# A nanobody against ribonuclease H

The target was a bacterial ribonuclease H: MLHIRAYIDGAAKGNPGYAGAGILLIDEKDNAELMRLSVPLGKQTNNIAEYSALIIALEKSLELGAERIDIFSDSQLLVRQMTGEYKIKNQAIAKIAMKAYNLLARFEKYGFKYIPREQNKIADHLASLAAAAQ

The starting nanobody, numbered sequentially along its chain, was: QVQLVESGGGLVQAGDSLRLSCAASGLTLSGRNIGWFRQAPGREREFVASIFRSGGIAYGTDSVKGRFAISRDNAKNTMYLQMNSLKPEDTAVYYCAASSGRSWNFGYDYWGQGTQVTVSS

A model of the two together, with the target as the first chain:
Amino acid sequence: MLHIRAYIDGAAKGNPGYAGAGILLIDEKDNAELMRLSVPLGKQTNNIAEYSALIIALEKSLELGAERIDIFSDSQLLVRQMTGEYKIKNQAIAKIAMKAYNLLARFEKYGFKYIPREQNKIADHLASLAAAAQ
Amino acid sequence: QVQLVESGGGLVQAGDSLRLSCAASGLTLSGRNIGWFRQAPGREREFVASIFRSGGIAYGTDSVKGRFAISRDNAKNTMYLQMNSLKPEDTAVYYCAASSGRSWNFGYDYWGQGTQVTVSS
Repeated sequence: MLHIRAYIDGAAKGNPGYAGAGILLIDEKDNAELMRLSVPLGKQTNNIAEYSALIIALEKSLELGAERIDIFSDSQLLVRQMTGEYKIKNQAIAKIAMKAYNLLARFEKYGFKYIPREQNKIADHLASLAAAAQ
Repeated sequence: QVQLVESGGGLVQAGDSLRLSCAASGLTLSGRNIGWFRQAPGREREFVASIFRSGGIAYGTDSVKGRFAISRDNAKNTMYLQMNSLKPEDTAVYYCAASSGRSWNFGYDYWGQGTQVTVSS
């Protein structure tokens, strides 16, 4: 059984602004790095960039054959919205969340955990690199 | 001892309606994320609809959102999926699910055994 810890972050230079997604995938079993990605997103809001990083992490983890995923994010809004604690009122975010819920349904088990930004430095750096490279 | 039991599935024609029920025992649905999922043969499991603990409702696609409605009856400890304007592509086994209710990171920990819905053209 492949169990992935996925660290995600989105960054934008402005809100909206040129944005990037940062993703770090770690194998829970041996703490080995499976993948890191720095993905340019074009002009996006900060929140869209965060959710785009989520989608990329889910898609790549499914490609790797993960059966379980734990998502780590420094966005309390994303975590509380995805776990059902906060309502999603923005229609663009609701459409991305709809896609995320369908991807999540393909895992045997999943979870979301908030972490402070200082514990998400690699994903933050990857997102910032993609945002700056545009 | 926790059990979720779906009922109300069956064979119908395109355009018909069905209401699925999911009776819960051993846990209280109130205050939890609850939802419906479906899986057709040879396909991945799909998210259909949820009521979140916040009271927010989500649907898996725009097509489902316009045709299906999730609800909950707390007095009966039962959730429902009203399915209108059914299409052959809605054919699947439908599962109800509920979160544990004690985790900050909610996934669906409890699942029913499923009820078959078949929509003929």

Every structure and every effect on binding described here came from computational prediction, and none was measured.

## CDR1 and CDR2

The first trial was Asn33→Gln in the binder's CDR1, where the asparagine hydrogen-bonded to the backbone of target Thr83. The mutant was predicted to bind less avidly than the starting nanobody, which remained the working design. Glutamine lost that bond and only grazed target Tyr110, so the extra methylene probably carried the amide past its partner.

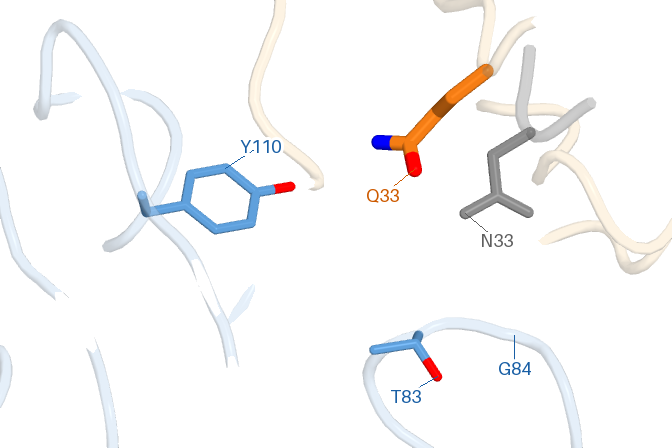
Asn33→Gln with target Thr83, Gly84 and Tyr110; the old side chain is gray, the new one orange and the target's residues blue. The close-ups each come from a single predicted structure, whose polar contacts are dashed; the discussion ignores those that don't recur across predictions.

Ser54→Thr altered a CDR2 residue that lay against target Glu85 and hydrogen-bonded to target Gly84, partly backbone to backbone. The binder ended up with weaker predicted binding, and serine stayed. Threonine bonded to the backbone of target Thr83 and Gly84 but gave up the bond between main chains and the Glu85 contact. Its branched side chain may have nudged the loop out of place.

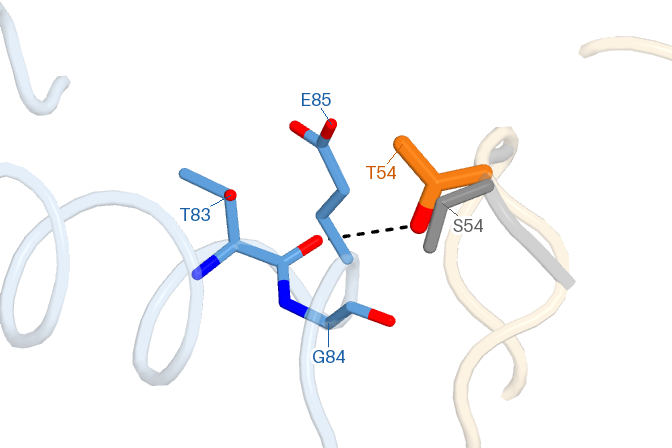
Ser54→Thr with target Thr83, Gly84 and Glu85, the old binder laid onto the new pose.

Tyr59→Glu, also in CDR2, replaced a ring that only brushed target Met98. Following this mutation, the target was expected to be bound far more weakly. Glutamate was just as peripheral, but the neighboring binder Gly60 lost its backbone hydrogen bond to target Asn102. The ring may have been bracing this stretch of the nanobody.

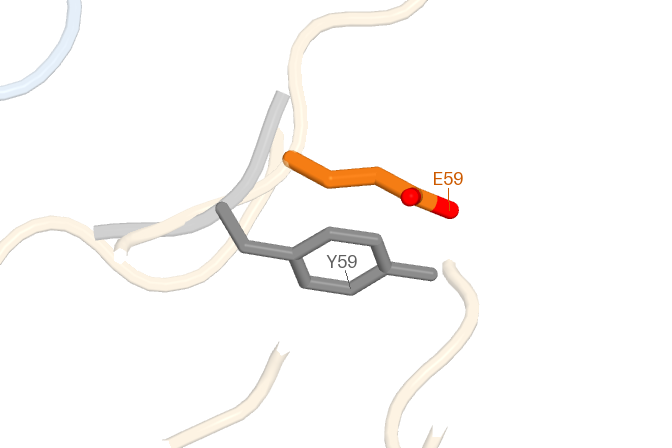
Tyr59→Glu, with no target residue close enough to be drawn.

## CDR3 and CDR2 at the target's strand and loop

Phe106→His changed a CDR3 residue that rested on target Thr83. Predicted affinity increased greatly, and the mutant became the working design. Histidine kept that contact and also settled against target Tyr110, Gly111 and Phe112, hydrogen-bonding to Tyr110 through its main chain and to the Phe112 backbone through its ring. A flat ring with polar nitrogens probably suited this strand because it could both pack and satisfy exposed backbone groups, whereas a phenyl ring could only pack.

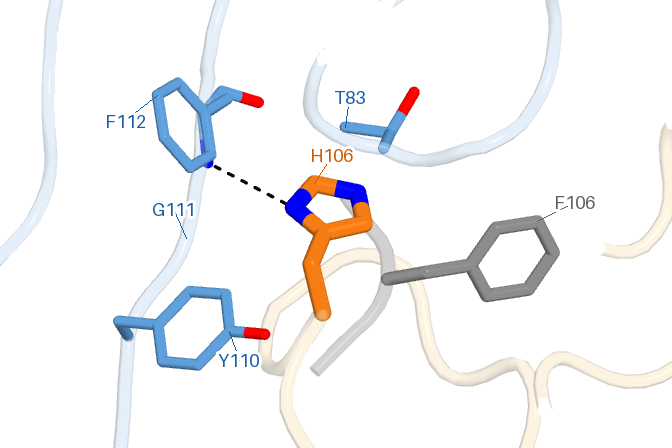
Phe106→His with target Thr83, Tyr110, Gly111 and Phe112.

Gly56→Asn added a side chain in CDR2 where glycine had scarcely reached target Lys87. The computed outcome was a gain, and Asn56 joined His106 in the working design. Asparagine lay against Lys87 and hydrogen-bonded to the backbone of target Gly84. This apparently outweighed the loss of binder Asn33's bond to target Thr83 and of binder Ser54's main-chain bond to Gly84.

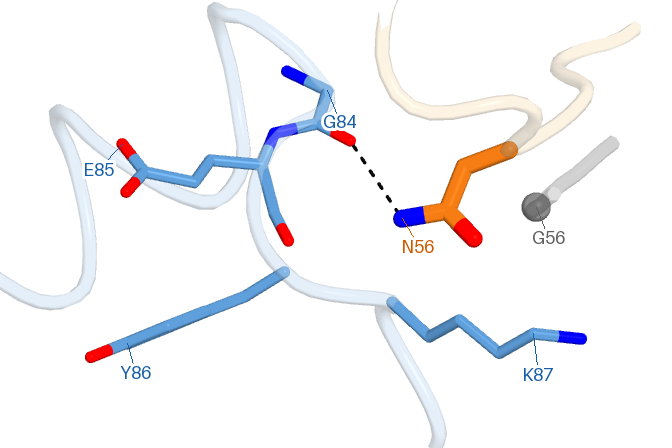
Gly56→Asn with target Gly84, Glu85, Tyr86 and Lys87.

Asn105→Ser shortened a CDR3 side chain that now leaned on target Lys109. Predicted affinity was preserved, and the working design was left unchanged. Serine only grazed target Tyr110, while binder Asp109 formed a salt bridge with Lys109, perhaps making up for the lost packing.

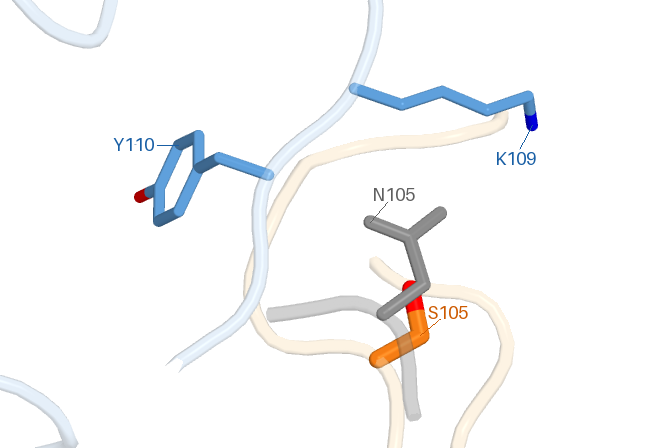
Asn105→Ser with target Lys109 and Tyr110.

Trp104→Tyr exchanged a CDR3 ring in glancing contact with target Asp70, Tyr110 and Gly111. The mutant was expected to bind about as avidly as the working design and was not adopted. Tyrosine skimmed the same residues and target Arg68, suggesting that neither ring contributed much.

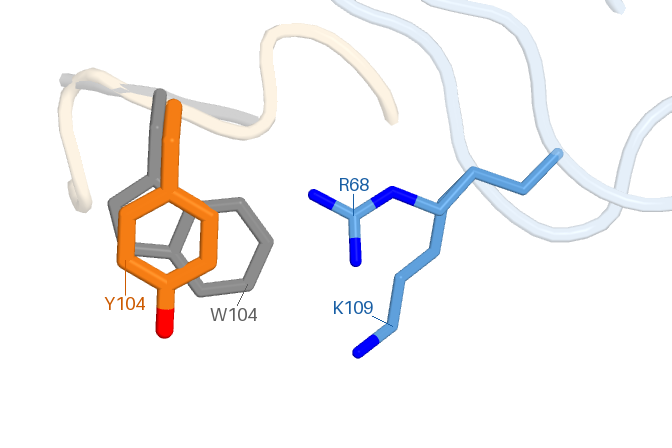
Trp104→Tyr with target Arg68 and Lys109.

Asn56→Glu replaced the CDR2 amide that bonded to target Gly84 and lay against target Lys87. This binder ended up far worse in predicted binding. Glutamate kept the Lys87 contact but bonded to the backbone of target Ile88 instead. The pose shifted, and binder Phe52 and His106 both came off target Thr83. A carboxylate cannot donate a hydrogen bond to a backbone carbonyl, which may explain why it found another partner.

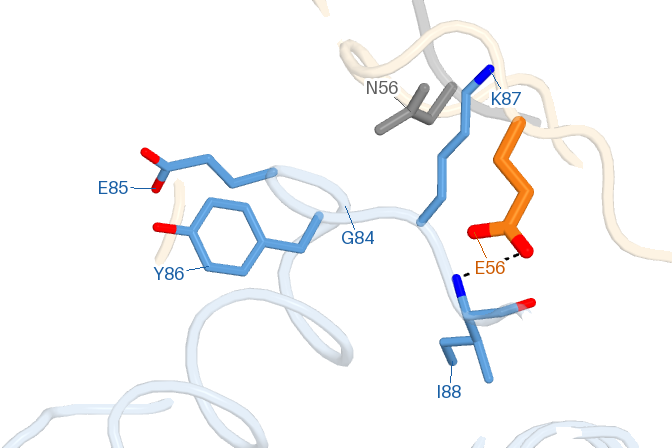
Asn56→Glu with target Gly84, Glu85, Tyr86, Lys87 and Ile88.

Asn105→Asp put a negative charge on the binder residue resting against target Lys109. Afterward, the target was predicted to be bound about as well as before, and asparagine stayed. Aspartate made only slight contact with Lys109 and target Tyr110. The salt bridge to the lysine again came from binder Asp109, so the added charge seemed to offer little.

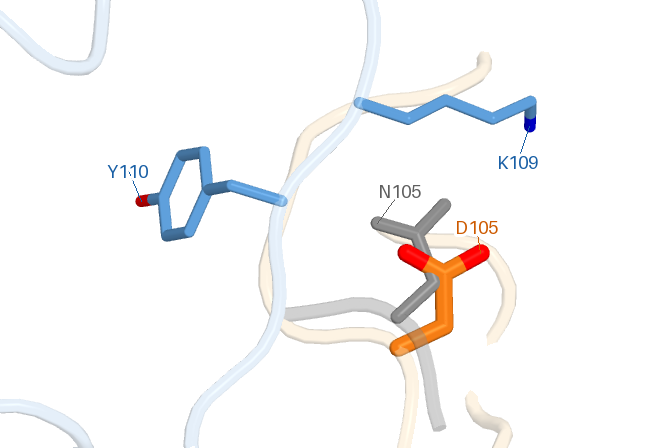
Asn105→Asp with target Lys109 and Tyr110.

Asn56→Asp kept the size of the binder side chain touching target Gly84 and Lys87 but made it acidic. Predicted affinity decreased. Like glutamate, aspartate traded Gly84 for the backbone of target Ile88, shifting the pose and drawing binder Phe52 and His106 off target Thr83. Since both acids did this, the likely cause was the loss of the neutral, hydrogen-donating amide, although glutamate's length may have added to its penalty.

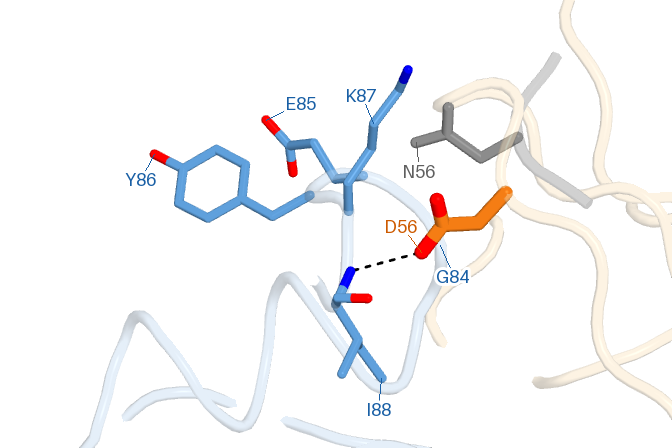
Asn56→Asp with target Gly84, Glu85, Tyr86, Lys87 and Ile88.

## The aromatic residues of CDR2

Tyr59→Phe removed the hydroxyl from the binder ring that brushed target Met98. The computed outcome was a wash, and tyrosine was retained. Contacts were unchanged. Taken with the glutamate result, this suggested that the ring mattered and the hydroxyl did not, although direct contacts with the target did not explain why.

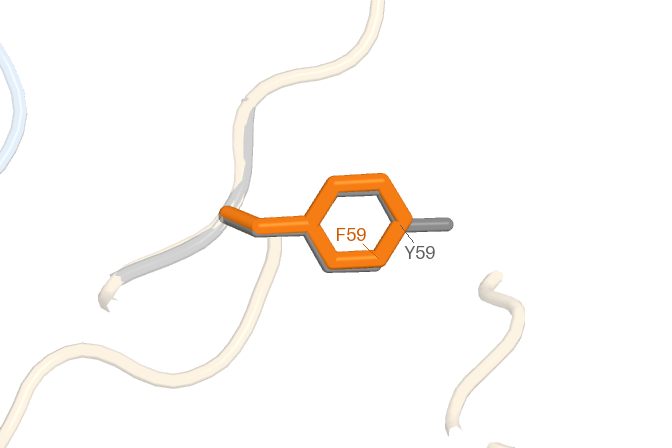
Tyr59→Phe, with no target residue close enough to be drawn.

Phe52→Leu replaced a binder ring that lay across target Thr83, Gly84 and Tyr101. Modelled affinity fell steeply. Leucine still reached Gly84 and Tyr101 but not Thr83. Binder Asn56 and Gly60 lost their hydrogen bonds and binder Glu44 its salt bridge to target Arg106, and a new bridge from binder Arg53 to target Glu85 did not compensate. The broad ring had probably helped seat the whole interface.

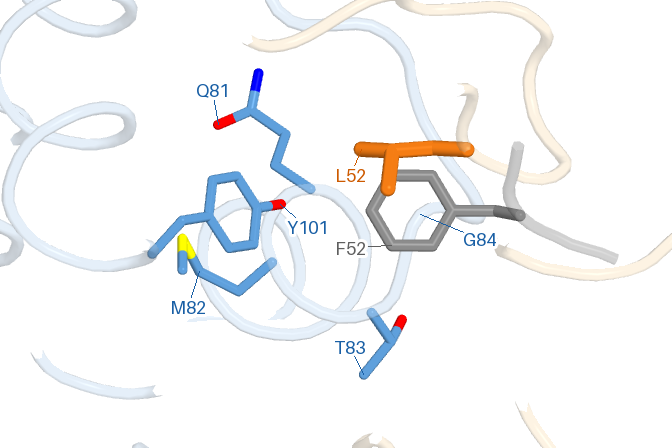
Phe52→Leu with target Gln81, Met82, Thr83, Gly84 and Tyr101.

Phe52→Asn put a small polar group in the same spot, against target Thr83, Gly84 and Tyr101. This binder was expected to bind far less avidly than the working design. The complex could not be modelled reliably, leaving no contacts to interpret, but the result fitted the leucine trial in pointing to a need for a large, flat side chain.

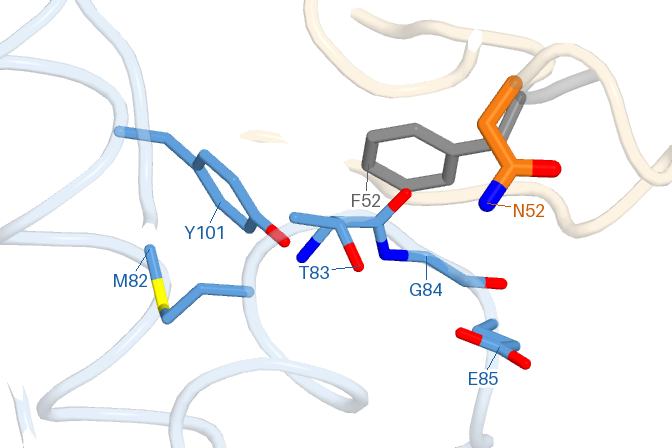
Phe52→Asn with target Met82, Thr83, Gly84, Glu85 and Tyr101, the variant laid onto the earlier design's pose.

## The flanks of the CDR3 and CDR2 contacts

Asn105→Leu made the binder residue beside target Lys109 hydrophobic. Predicted binding ended up about where it had been, and the mutation was not kept. Leucine only skimmed target Arg68 and Tyr110, and binder Asp109 once more paired with Lys109. With serine, aspartate and leucine all tolerated, this position appeared to have little chemical preference.

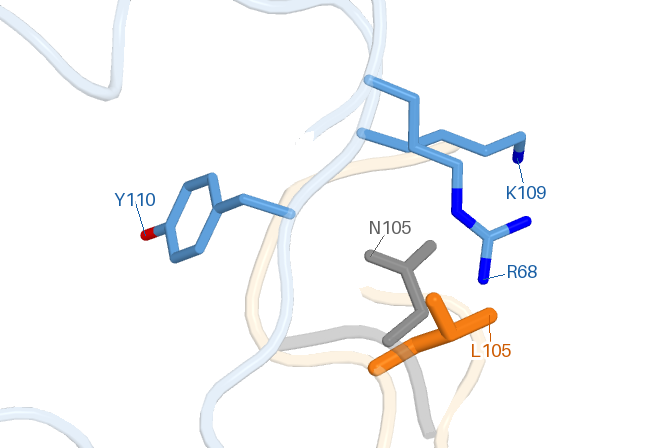
Asn105→Leu with target Arg68, Lys109 and Tyr110.

Ser54→Thr was then tried with His106 and Asn56 present, where the binder's serine retained only a side-chain bond to the backbone of target Gly84. The target was expected to be bound about as well as by the working design, which kept serine. Threonine preserved the bond and packed against Gly84 and target Glu85. The mutation probably cost less than before because the main-chain bond it had disrupted was already gone.

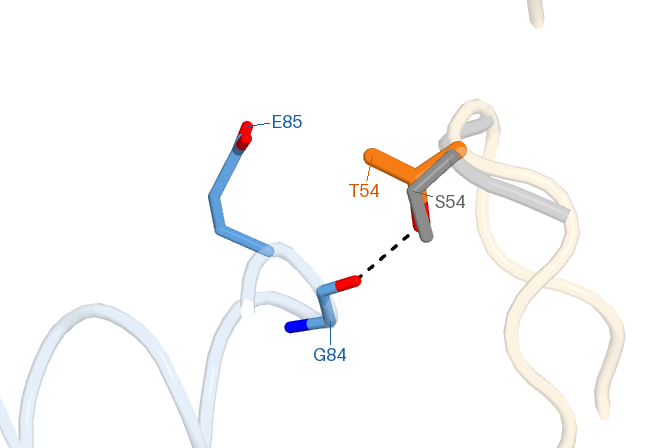
Ser54→Thr with target Gly84 and Glu85.

Trp104→Glu replaced the binder ring that skimmed target Asp70, Tyr110 and Gly111 with an acid. Predicted affinity stayed put, and so did the working design. Glutamate made similarly faint contacts and approached target Arg68, while binder Asn105 gained a bond to the Tyr110 backbone. Tolerance of so drastic a change suggested that this side chain bore little load.

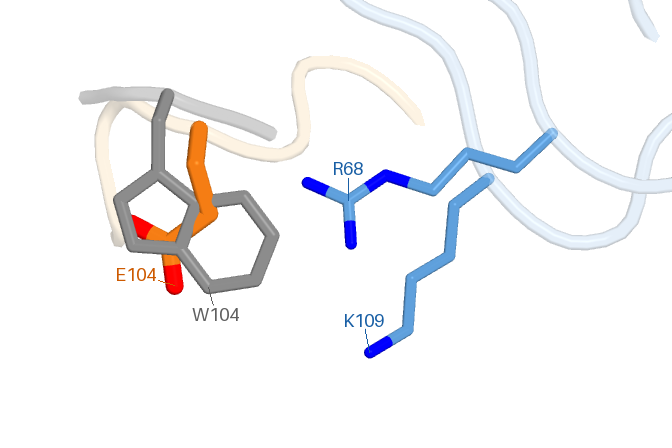
Trp104→Glu with target Arg68 and Lys109.

Gly107→Asp added a side chain next to binder His106, where glycine had lain just within reach of target Tyr110. The computed outcome was a large loss. Aspartate pressed against Tyr110, while across the interface binder Phe52 left target Thr83, Asn56 lost its bond to target Gly84, and Asp62 left target Met98. Added bulk, charge or reduced backbone freedom may have unsettled the fit, and this one variant could not distinguish among them.

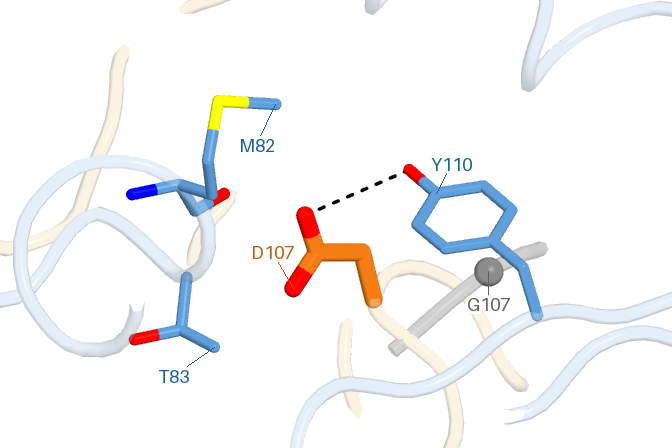
Gly107→Asp with target Met82, Thr83 and Tyr110.

Tyr108→Arg changed a CDR3 ring in marginal contact with target Glu108 and Tyr110. Predicted affinity dropped sharply, and no trustworthy pose emerged. The tyrosine's slight contacts did not account for this, though it may have been supporting the shape of CDR3.

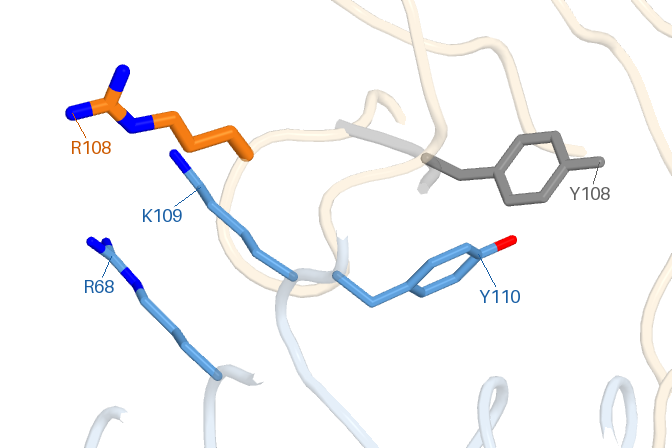
Tyr108→Arg with target Arg68, Lys109 and Tyr110, the variant laid onto the earlier design's pose.

## What this target wants from a binder

The best design carried Phe106→His and Gly56→Asn. It had a confidently modelled interface and was predicted to bind far better than the starting nanobody.

Its sequence was: QVQLVESGGGLVQAGDSLRLSCAASGLTLSGRNIGWFRQAPGREREFVASIFRSGNIAYGTDSVKGRFAISRDNAKNTMYLQMNSLKPEDTAVYYCAASSGRSWNHGYDYWGQGTQVTVSS

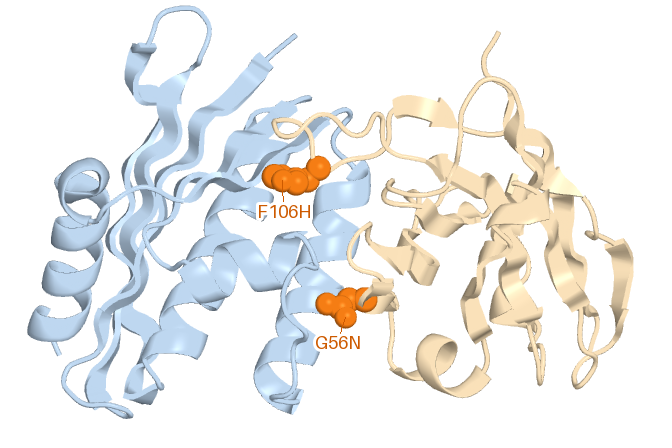
The whole final complex, with the target pale blue, the binder pale orange and the side chains that differ from the start as orange spheres.

The predictions favored a binder that packed against the target while hydrogen-bonding to its exposed backbone. That meant histidine at binder position 106 for the target strand from Tyr110 to Phe112, and a neutral amide at 56 for the loop around Gly84. Between them, position 52 needed a broad aromatic ring across target Thr83, Gly84 and Tyr101, while 54 could be serine or, in the improved background, threonine.

The framework supplied further contacts, though these were never varied. Binder Phe47 lay on target Tyr101 and Asn102, Phe37 touched target Ala105, and Glu44 paired with target Arg106.

The predictions also favored keeping an aromatic ring at binder position 59, glycine at 107 and tyrosine at 108, although all three made little direct contact. They argued against acids at 56, 59 or 107, leucine or asparagine at 52, arginine at 108 and, in the starting background, glutamine at 33. Positions 104 and 105 accepted varied side chains without any predicted benefit.